# Reading a minibinder interface through its mutations

The target is the protein with UniProt accession A7UA95.

Target sequence: ASLSLLSISDLVPDLQFIFFWMSNAIEILYFIQQKSPAYMQTIELMDDKAGSKESLLSATISANEEAMTILEEVIMYTFQQCVYYITKTLYVVLPGLLDCNPFGTEPSSEQCRRAAGVCVCAVCVMPEAVRRVVSVFQTTSDLLQQYQVHSEIQSQMFAYLFFFTNVSLFNQLIDKGPARGWFQRSRVLQIQASVKILLDWAKGAGHNHLAQKFFAKFCSTVTILASPPQQLSQMSWKALCAEHPSLKPVQLHRILTQYQLMAELGPLPIWQPSSEDEAYIYRTVDLLESFENH

Starting minibinder: SDEAERMAEDARRMIEEAQRLAEQGNHEEAIRLLTEAAEIAARSGDPYLIAKVALEAIVIALQTGDEDVFRRAAEALRRAEELMRS

Predicted complex (target, then binder):
């Protein structure tokens, strides 16, 4: 039933349920951590000639540790459940970023009204595909704020959502890009504009540093593909590796190969991989990234 | 003190058995045991025991989508928090 629902809004009741419990568990964990040192000190100050004080202290430490372990498990489980539901929606909506045209979409009347003082056609013309992705991030942000989830947990959640977005878009581009025409320069510029809308959202929401760190591989890919041939053909393999450390040598090599095909460039000596990277490329057959990461 | 320690040990055994049942997919039996453990925890007045049982029930409620179990566990957890604050 939930898989048939492609809108994040249809998942909100389930997410509210899970966020409520995650927030409660976090608050109780914080409470125990704050109270535990004072309680232990109170026990140590007790007058006890029979030595039962040591037994009480040991039992109290054990109960505290057991309670904190359970709370940590609940926090981890509820976090994983939130991520599961949110990423199921993202998986469905993210491919639309690769196919949409942000330059030709009719403006949203509500967004134009909200941005009236700085309304530019590009801002007013948010494609439905981009709106669906941004809506997932915005709804997540709204729920985290509504339930006052601790800021470090919020950061971990957005870090994972940007990581998931990065892997999903990169894998789709590498796997399906040749057949779908996504390496054509006009299409890459459209993708770049769509990605910029999401990055602007991240900056406005206070998550720019997370997006920069965890969305780097796809953004680097688009940056390379969008570069003018005159500019890119002057950059050596070593310079490109240094500029784009998020890309593995085999991935950079594939991206440059696709660029050469679409820009109708022959092999360029300046793009020859180093001897070390060349050996790695010959041994490495897997271009795609794994969703299973920290 | 002897009564309280016995109640805590009984609840702990029920929690461990409920965890085993949940791992085997027998969520109905797990919930039944946790309901019994919750009654013991409530009688004990020990906020840490009450919280422990409630949190285990929440894990199962999340796995099964059982809103009634979740609601009851939420009330127990809130009561435990109130006791810890006093």
């Amino acid at each position: 039933a939930s898989l048939s629902l492609l809108s994040i809004s249809d998942l909100v009741p389930d997410l509210q349920f899970i966020f409520f419990w995650m927030s409660n568990a976090i608050e109780i964990l914080y409470f125990i951590q704050q109270k535990s040192p004072a309680y232990m000190q109170t026990i140590e100050l007790m007058d006890d000639k029979a030595g039962s004080k040591e037994s009480l202290l040991s039992a109290t430490i054990s109960a505290n540790e057991e309670a904190m372990t359970i709370l940590e498990e609940v926090i981890m489980y509820t976090f994983q459940q939130c991520v599961y539901y949110i990423t199921k929606t993202l998986y469905v909506v993210l491919p639309g970023l690769l196919d949409c045209n942000p330059f030709g979409t009719e403006p949203s009347s509500e967004q134009c009204r909200r941005a009236a003082g700085v309304c530019v056609c590009a801002v007013c013309v948010m494609p439905e595909a981009v709106r669906r992705v941004v809506s997932v991030f915005q709804t997540t942000s709204d729920l985290l704020q509504q339930y006052q989830v601790h800021s470090e947990i919020q950061s971990q959640m957005f870090a994972y959502l940007f990581f998931f977005t990065n892997v999903s878009l990169f894998n789709q581009l590498i796997d399906k890009g040749p057949a779908r025409g996504w390496f054509q320069r006009s299409r890459v510029l459209q993708i770049q504009a769509s990605v910029k809308i999401l990055l602007d959202w991240a900056k406005g929401a206070g998550h720019n540093h997370l997006a920069q760190k965890f969305f780097a591989k796809f953004c680097s890919t688009v940056t390379i593909l969008a570069s003018p041939p005159q500019q890119l053909s002057q950059m050596s393999w070593k310079a490109l590796c240094a500029e784009h450390p998020s890309l593995k040598p085999v991935q950079l090599h594939r991206i440059l190969t696709q660029y050469q095909l679409m820009a109708e460039l022959g092999p360029l000596p300046i793009w020859q991989p180093s001897s070390e990277d060349e050996a790695y490329i010959y041994r490495t057959v897997d271009l795609l990234e794994s969703f299973e990461n920290h | 003190s002897d009564e309280a320690e016995r109640m805590a040990e009984d609840a702990r055994r029920m929690i461990e058995e409920a965890q085993r049942l949940a791992e085997q997919g027998n969520h109905e039996e797990a919930i039944r045991l946790l309901t019994e453990a919750a009654e013991i925890a409530a009688r004990s007045g020990d906020p840490y025991l009450i919280a422990k049982v409630a949190l285990e029930a929440i894990v199962i409620a999340l796995q099964t989508g059982d809103e009634d179990v979740f609601r009851r566990a939420a009330e127990a957890l809130r009561r435990a928090e109130e006791l810890m604050r006093s």

All structures here are computed models, so every effect on binding is a prediction rather than a measurement.

## The binder's fourth helix

Problem: What does E81K, in helix 4, do for the starting design?

Solution: The mutant is an equally poor predicted binder. Neither version settles into a reliable position on the target, so there are no contacts to compare. The starting sequence remains the working design.

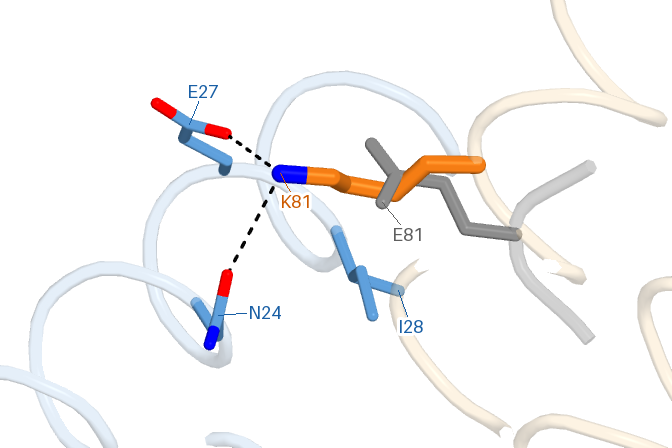
E81K with target Asn24, Glu27 and Ile28, showing the old side chain in gray, the new one in orange and target residues in blue. Only one of the repeated predictions is pictured each time, with dashes for its possible hydrogen bonds; the text counts only contacts that most of the models share.

Problem: What about A74E and E81R, both in helix 4?

Solution: Predicted binding is just as poor, and the model still cannot place the binder with confidence. Neither mutation is kept.

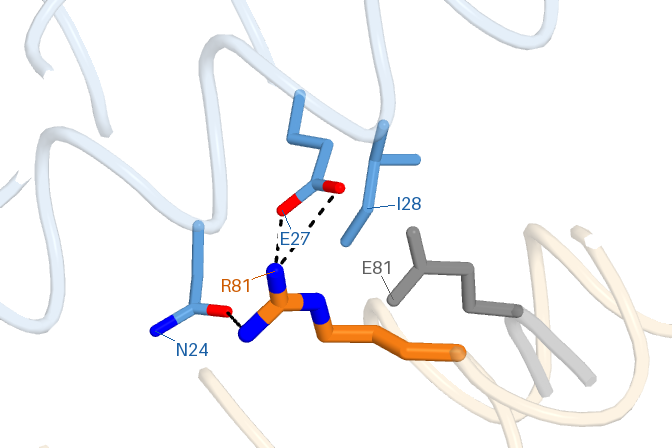
E81R with target Asn24, Glu27 and Ile28.

Problem: What if A74E is paired with F70I, one turn away?

Solution: This is a far better predicted binder and becomes the working design. The binder now has a defined position, with Ile70 against target Phe17 and Glu74 against target Phe20 and Trp21. Isoleucine may fit this aromatic patch more easily than bulky phenylalanine, while glutamate can rest its carbon stem on the rings. A74E did not rescue the previous mutant, which suggests that F70I matters, but neither is tested alone.

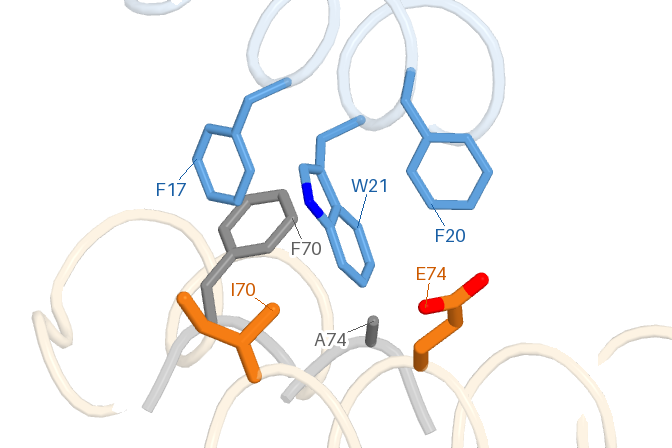
F70I and A74E with target Phe17, Phe20 and Trp21.

## Charged positions in helices 3 and 4

Problem: How do K52M and I60A, in helix 3, fare?

Solution: The mutant is probably a poorer predicted binder and is set aside. Binder Lys52 forms a salt bridge with target Glu66. Methionine lies against target Glu66 and Ala67 but has no charge to offer, a plausible cost. Position 60 makes no lasting target contact either way, though shrinking it to alanine could loosen the binder's own packing.

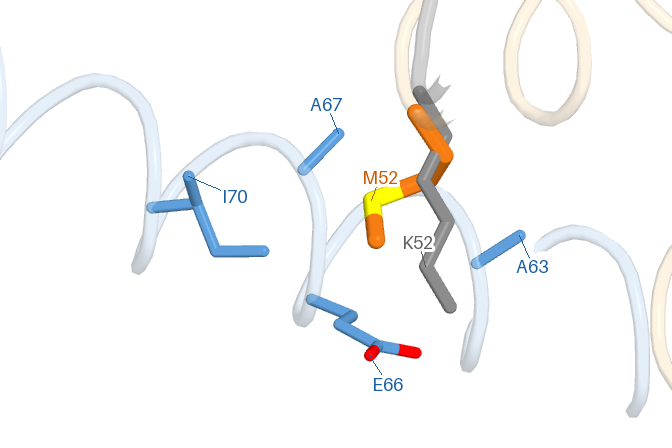
K52M with target Ala63, Glu66, Ala67 and Ile70.

Problem: What comes of combining T35L in helix 2, E56T in helix 3, and A76V and E81R in helix 4?

Solution: The combination is predicted to be beneficial, and all four mutations join the working design. Binder Glu81 only grazes target Asn24, whereas Arg81 hydrogen-bonds to it and forms a salt bridge with target Glu27. A positive charge suits that acidic neighbor, although the earlier mutants suggest it cannot anchor the binder by itself.

E56T gives up a faint contact with target Ile70, and binder positions 35 and 76 stay off the interface. These mutations could act through the fold, so the credit cannot be assigned.

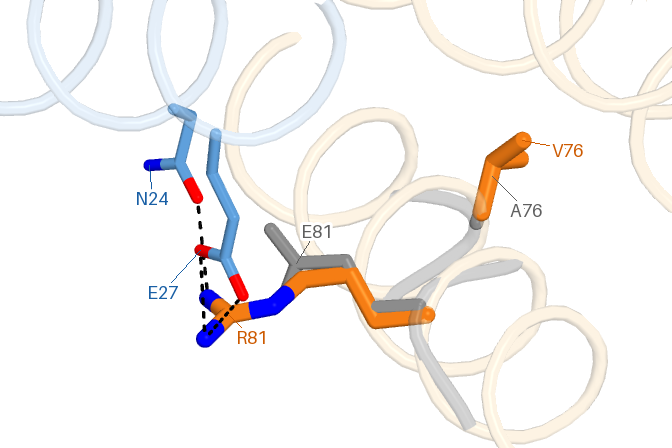
E81R and A76V with target Asn24 and Glu27.

Problem: What is the effect of I70M and R81K in helix 4?

Solution: The pair is predicted to be neutral and is not kept. Lysine reproduces arginine's hydrogen bond to target Asn24 and salt bridge with Glu27. Methionine exchanges isoleucine's packing against target Phe17 for a light touch on Trp21, which suggests some tolerance at position 70.

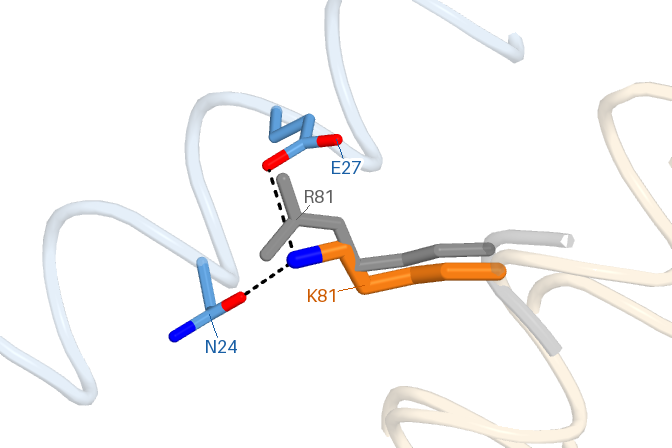
R81K with target Asn24 and Glu27.

## Hydrophobic side chains at and behind the interface

Problem: Suppose R81K comes with L77F, also in helix 4?

Solution: Predicted binding is about the same, so the working design stands. Binder Leu77 already meets target Trp21 and Asn24, and phenylalanine extends that reach to Ile28. Binder Met84 also picks up target Ile28. Perhaps offsetting this, Lys81 keeps the salt bridge but not the hydrogen bond, and binder Tyr48 loses its packing against target Ser36.

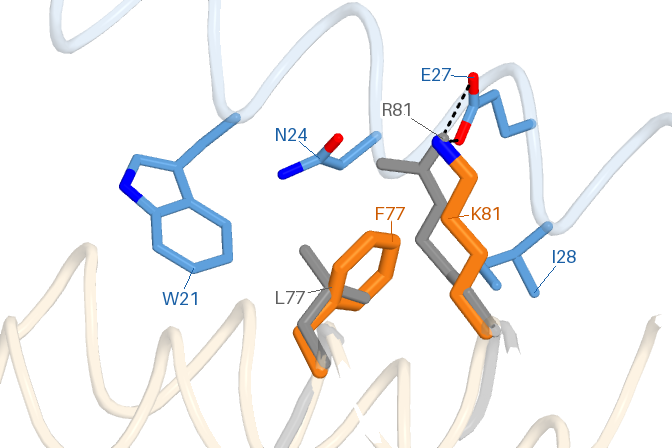
L77F and R81K with target Trp21, Asn24, Glu27 and Ile28.

Problem: And R81K with V59M, in helix 3?

Solution: These mutations are predicted to be neutral and are left behind. Binder Val59 skims target Ile70 and Val74, while the longer methionine rests against target Glu73 and Val74. Lys81 retains both polar interactions. Binder Lys52, Leu55 and Met84 gain packing, and Glu74 loses target Phe20. Extra contacts do not guarantee a better prediction.

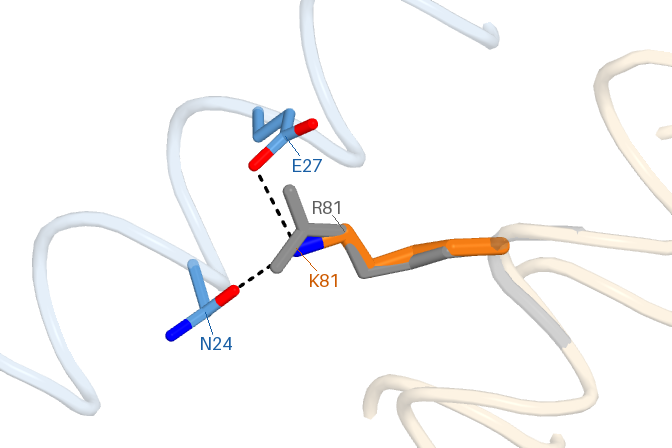
R81K with target Asn24 and Glu27.

Problem: What happens when R81K accompanies A38V in helix 2 and I50L in helix 3?

Solution: The result is a better predicted binder, and all three mutations are carried forward. Lys81 keeps arginine's bonds to target Asn24 and Glu27. Binder position 38 remains off the interface, while position 50 goes from no lasting contact to brushing target Phe31. Elsewhere, binder Lys52 gains packing against target Glu66, and Met84 against target Ile28.

Since R81K also appears in three neutral mutants, A38V or I50L may be helping, perhaps by adjusting how the binder's helices fit together.

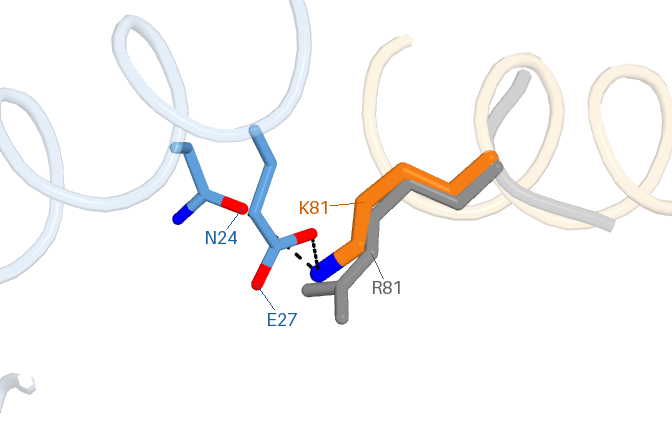
R81K with target Asn24 and Glu27.

Problem: What does L62F in helix 3 do alongside the reversions V38A and L50I?

Solution: The set is predicted to be deleterious and is dropped. Phe62 keeps leucine's contacts with target Trp21, Tyr77 and Thr78 and adds Phe17. Binder Ile50 sits more fully against target Phe31, Arg85 gains a salt bridge with target Glu27, and position 38 still makes no contact. However, binder Lys52 loses its packing against target Glu66 and Ala67. The cost could come from the reversions, the bulkier ring or both.

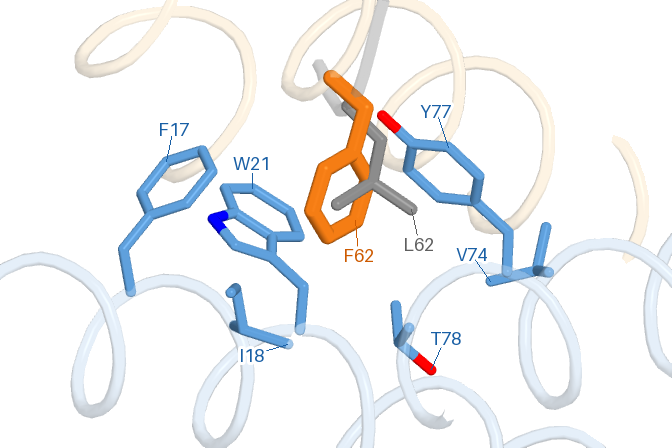
L62F with target Phe17, Trp21, Tyr77 and Thr78.

Problem: How do V38A and L50I fare with Q19L, in helix 1?

Solution: This mutant is a slightly poorer predicted binder and is not adopted. Leucine cannot replace the hydrogen bond from binder Gln19 to target Glu66. Ile50 again meets target Phe31, and Lys52 again loses packing against target Glu66 and Ala67. That recurring loss suggests that Val38, Leu50 or both help position helix 3, though each mutant carries a third change.

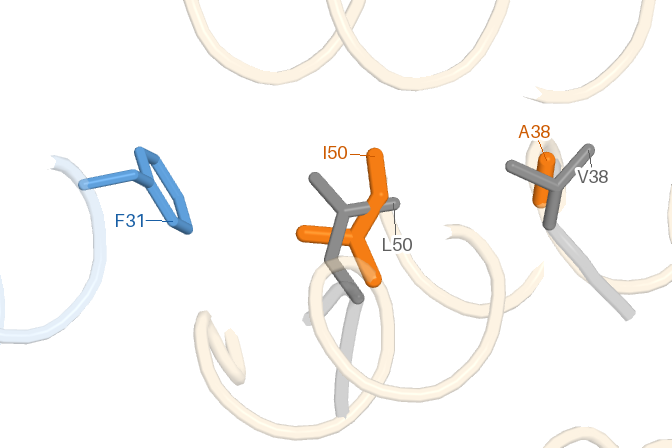
L50I and V38A with target Phe31.

## The middle of helix 3 and the binder's C-terminal end

Problem: What follows from L55I in helix 3 and R85Y in the terminal loop?

Solution: The predicted effect is neutral, and the working design is unchanged. Isoleucine retains leucine's contacts with target Ala67, Ile70 and Leu71 but loses Ile28. Tyr85 hydrogen-bonds to target Glu27, where Arg85 had no lasting partner. Binder Tyr48 gains a hydrogen bond to target Asn64, while binder Asp46, Pro47 and Lys52 lose some packing, so the changes may cancel.

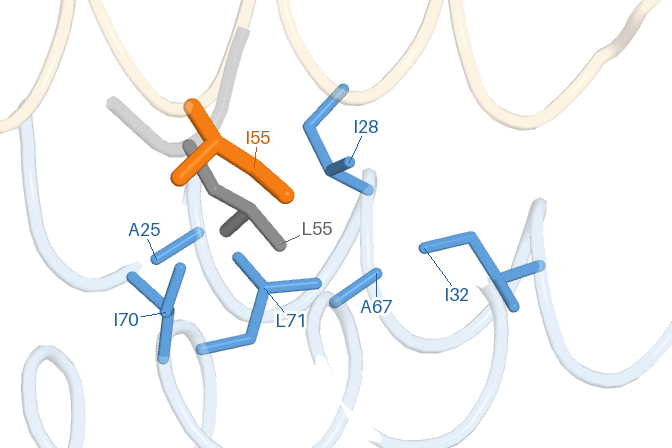
L55I with target Ile28, Ala67, Ile70 and Leu71.

Problem: How does the binder respond to E9L in helix 1 and M84L in helix 4?

Solution: It is a comparable predicted binder, and neither mutation is kept. Position 9 does not engage the target in either form. Binder Met84 touches target Ile28 and Phe31, whereas leucine keeps Phe31 and adds a backbone hydrogen bond to target Lys35. Binder Leu77 and Lys81 now reach target Ile28, possibly compensating.

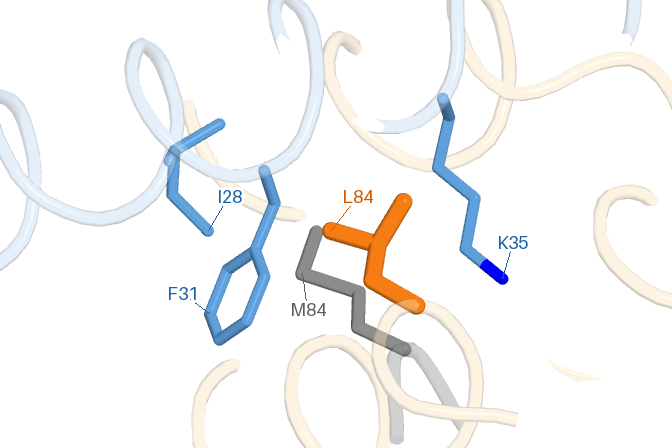
M84L with target Ile28, Phe31 and Lys35.

Problem: What about L55I with R13E, in helix 1?

Solution: The pair is predicted to be neutral and is not retained. Position 13 stays off the interface, and this time Ile55 preserves all of leucine's contacts, including target Ile28. Binder Asp46 and Tyr48 gain hydrogen bonds to target Tyr39 and Asn64, respectively, while binder Lys52 and Ile58 lose some packing. Both L55I mutants suggest that this hydrophobic site accepts either isomer.

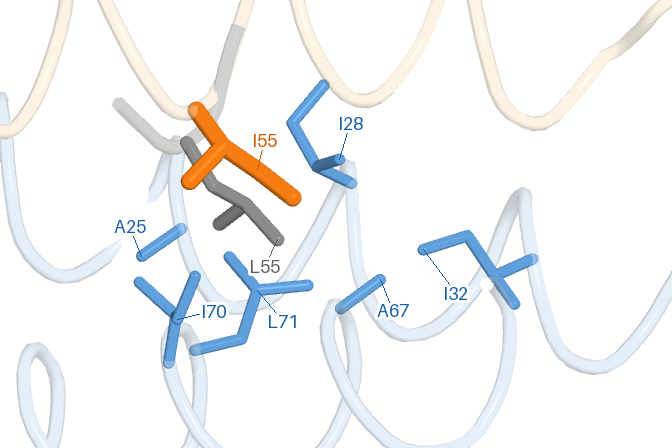
L55I with target Ile28, Ala67, Ile70 and Leu71.

## The whole interface

The best design overall carries T35L, A38V, I50L, E56T, F70I, A74E, A76V and E81K. It is a far better predicted binder than the start, with a confidently modeled interface.

Final sequence: SDEAERMAEDARRMIEEAQRLAEQGNHEEAIRLLLEAVEIAARSGDPYLLAKVALTAIVIALQTGDEDVIRRAEEVLRRAKELMRS

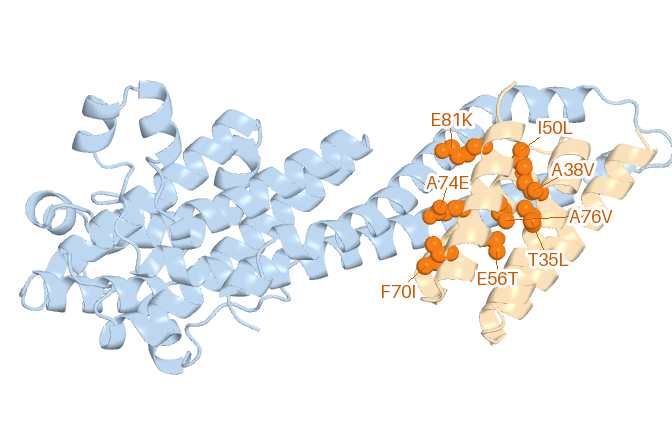
The final complex, with the target in pale blue, the binder in pale orange and side chains that differ from the start as orange spheres.

The predictions favor a largely hydrophobic face on binder helix 3. Pro47 and Tyr48 cover the area around target Phe31, Ile32 and Tyr39. Leucine or isoleucine at 55 meets target Ala67, Ile70 and Leu71, while binder Ile58, Ala61 and Leu62 gather around target Trp21. On helix 4, Ile70, Glu74 and Leu77 cover the target's aromatic patch of Phe17, Phe20 and Trp21, and methionine or leucine at 84 reaches target Phe31.

Around this face, the models favor partners for the target's glutamates: lysine or arginine at 81 for Glu27 and nearby Asn24, and probably Lys52 and Gln19 for Glu66. They argue against stripping those polar groups or reverting Val38 and Leu50 together, even though that pair hardly contacts the target. Larger side chains at 59, 62 and 77 add contacts, but none of the mutants carrying them is a better predicted binder.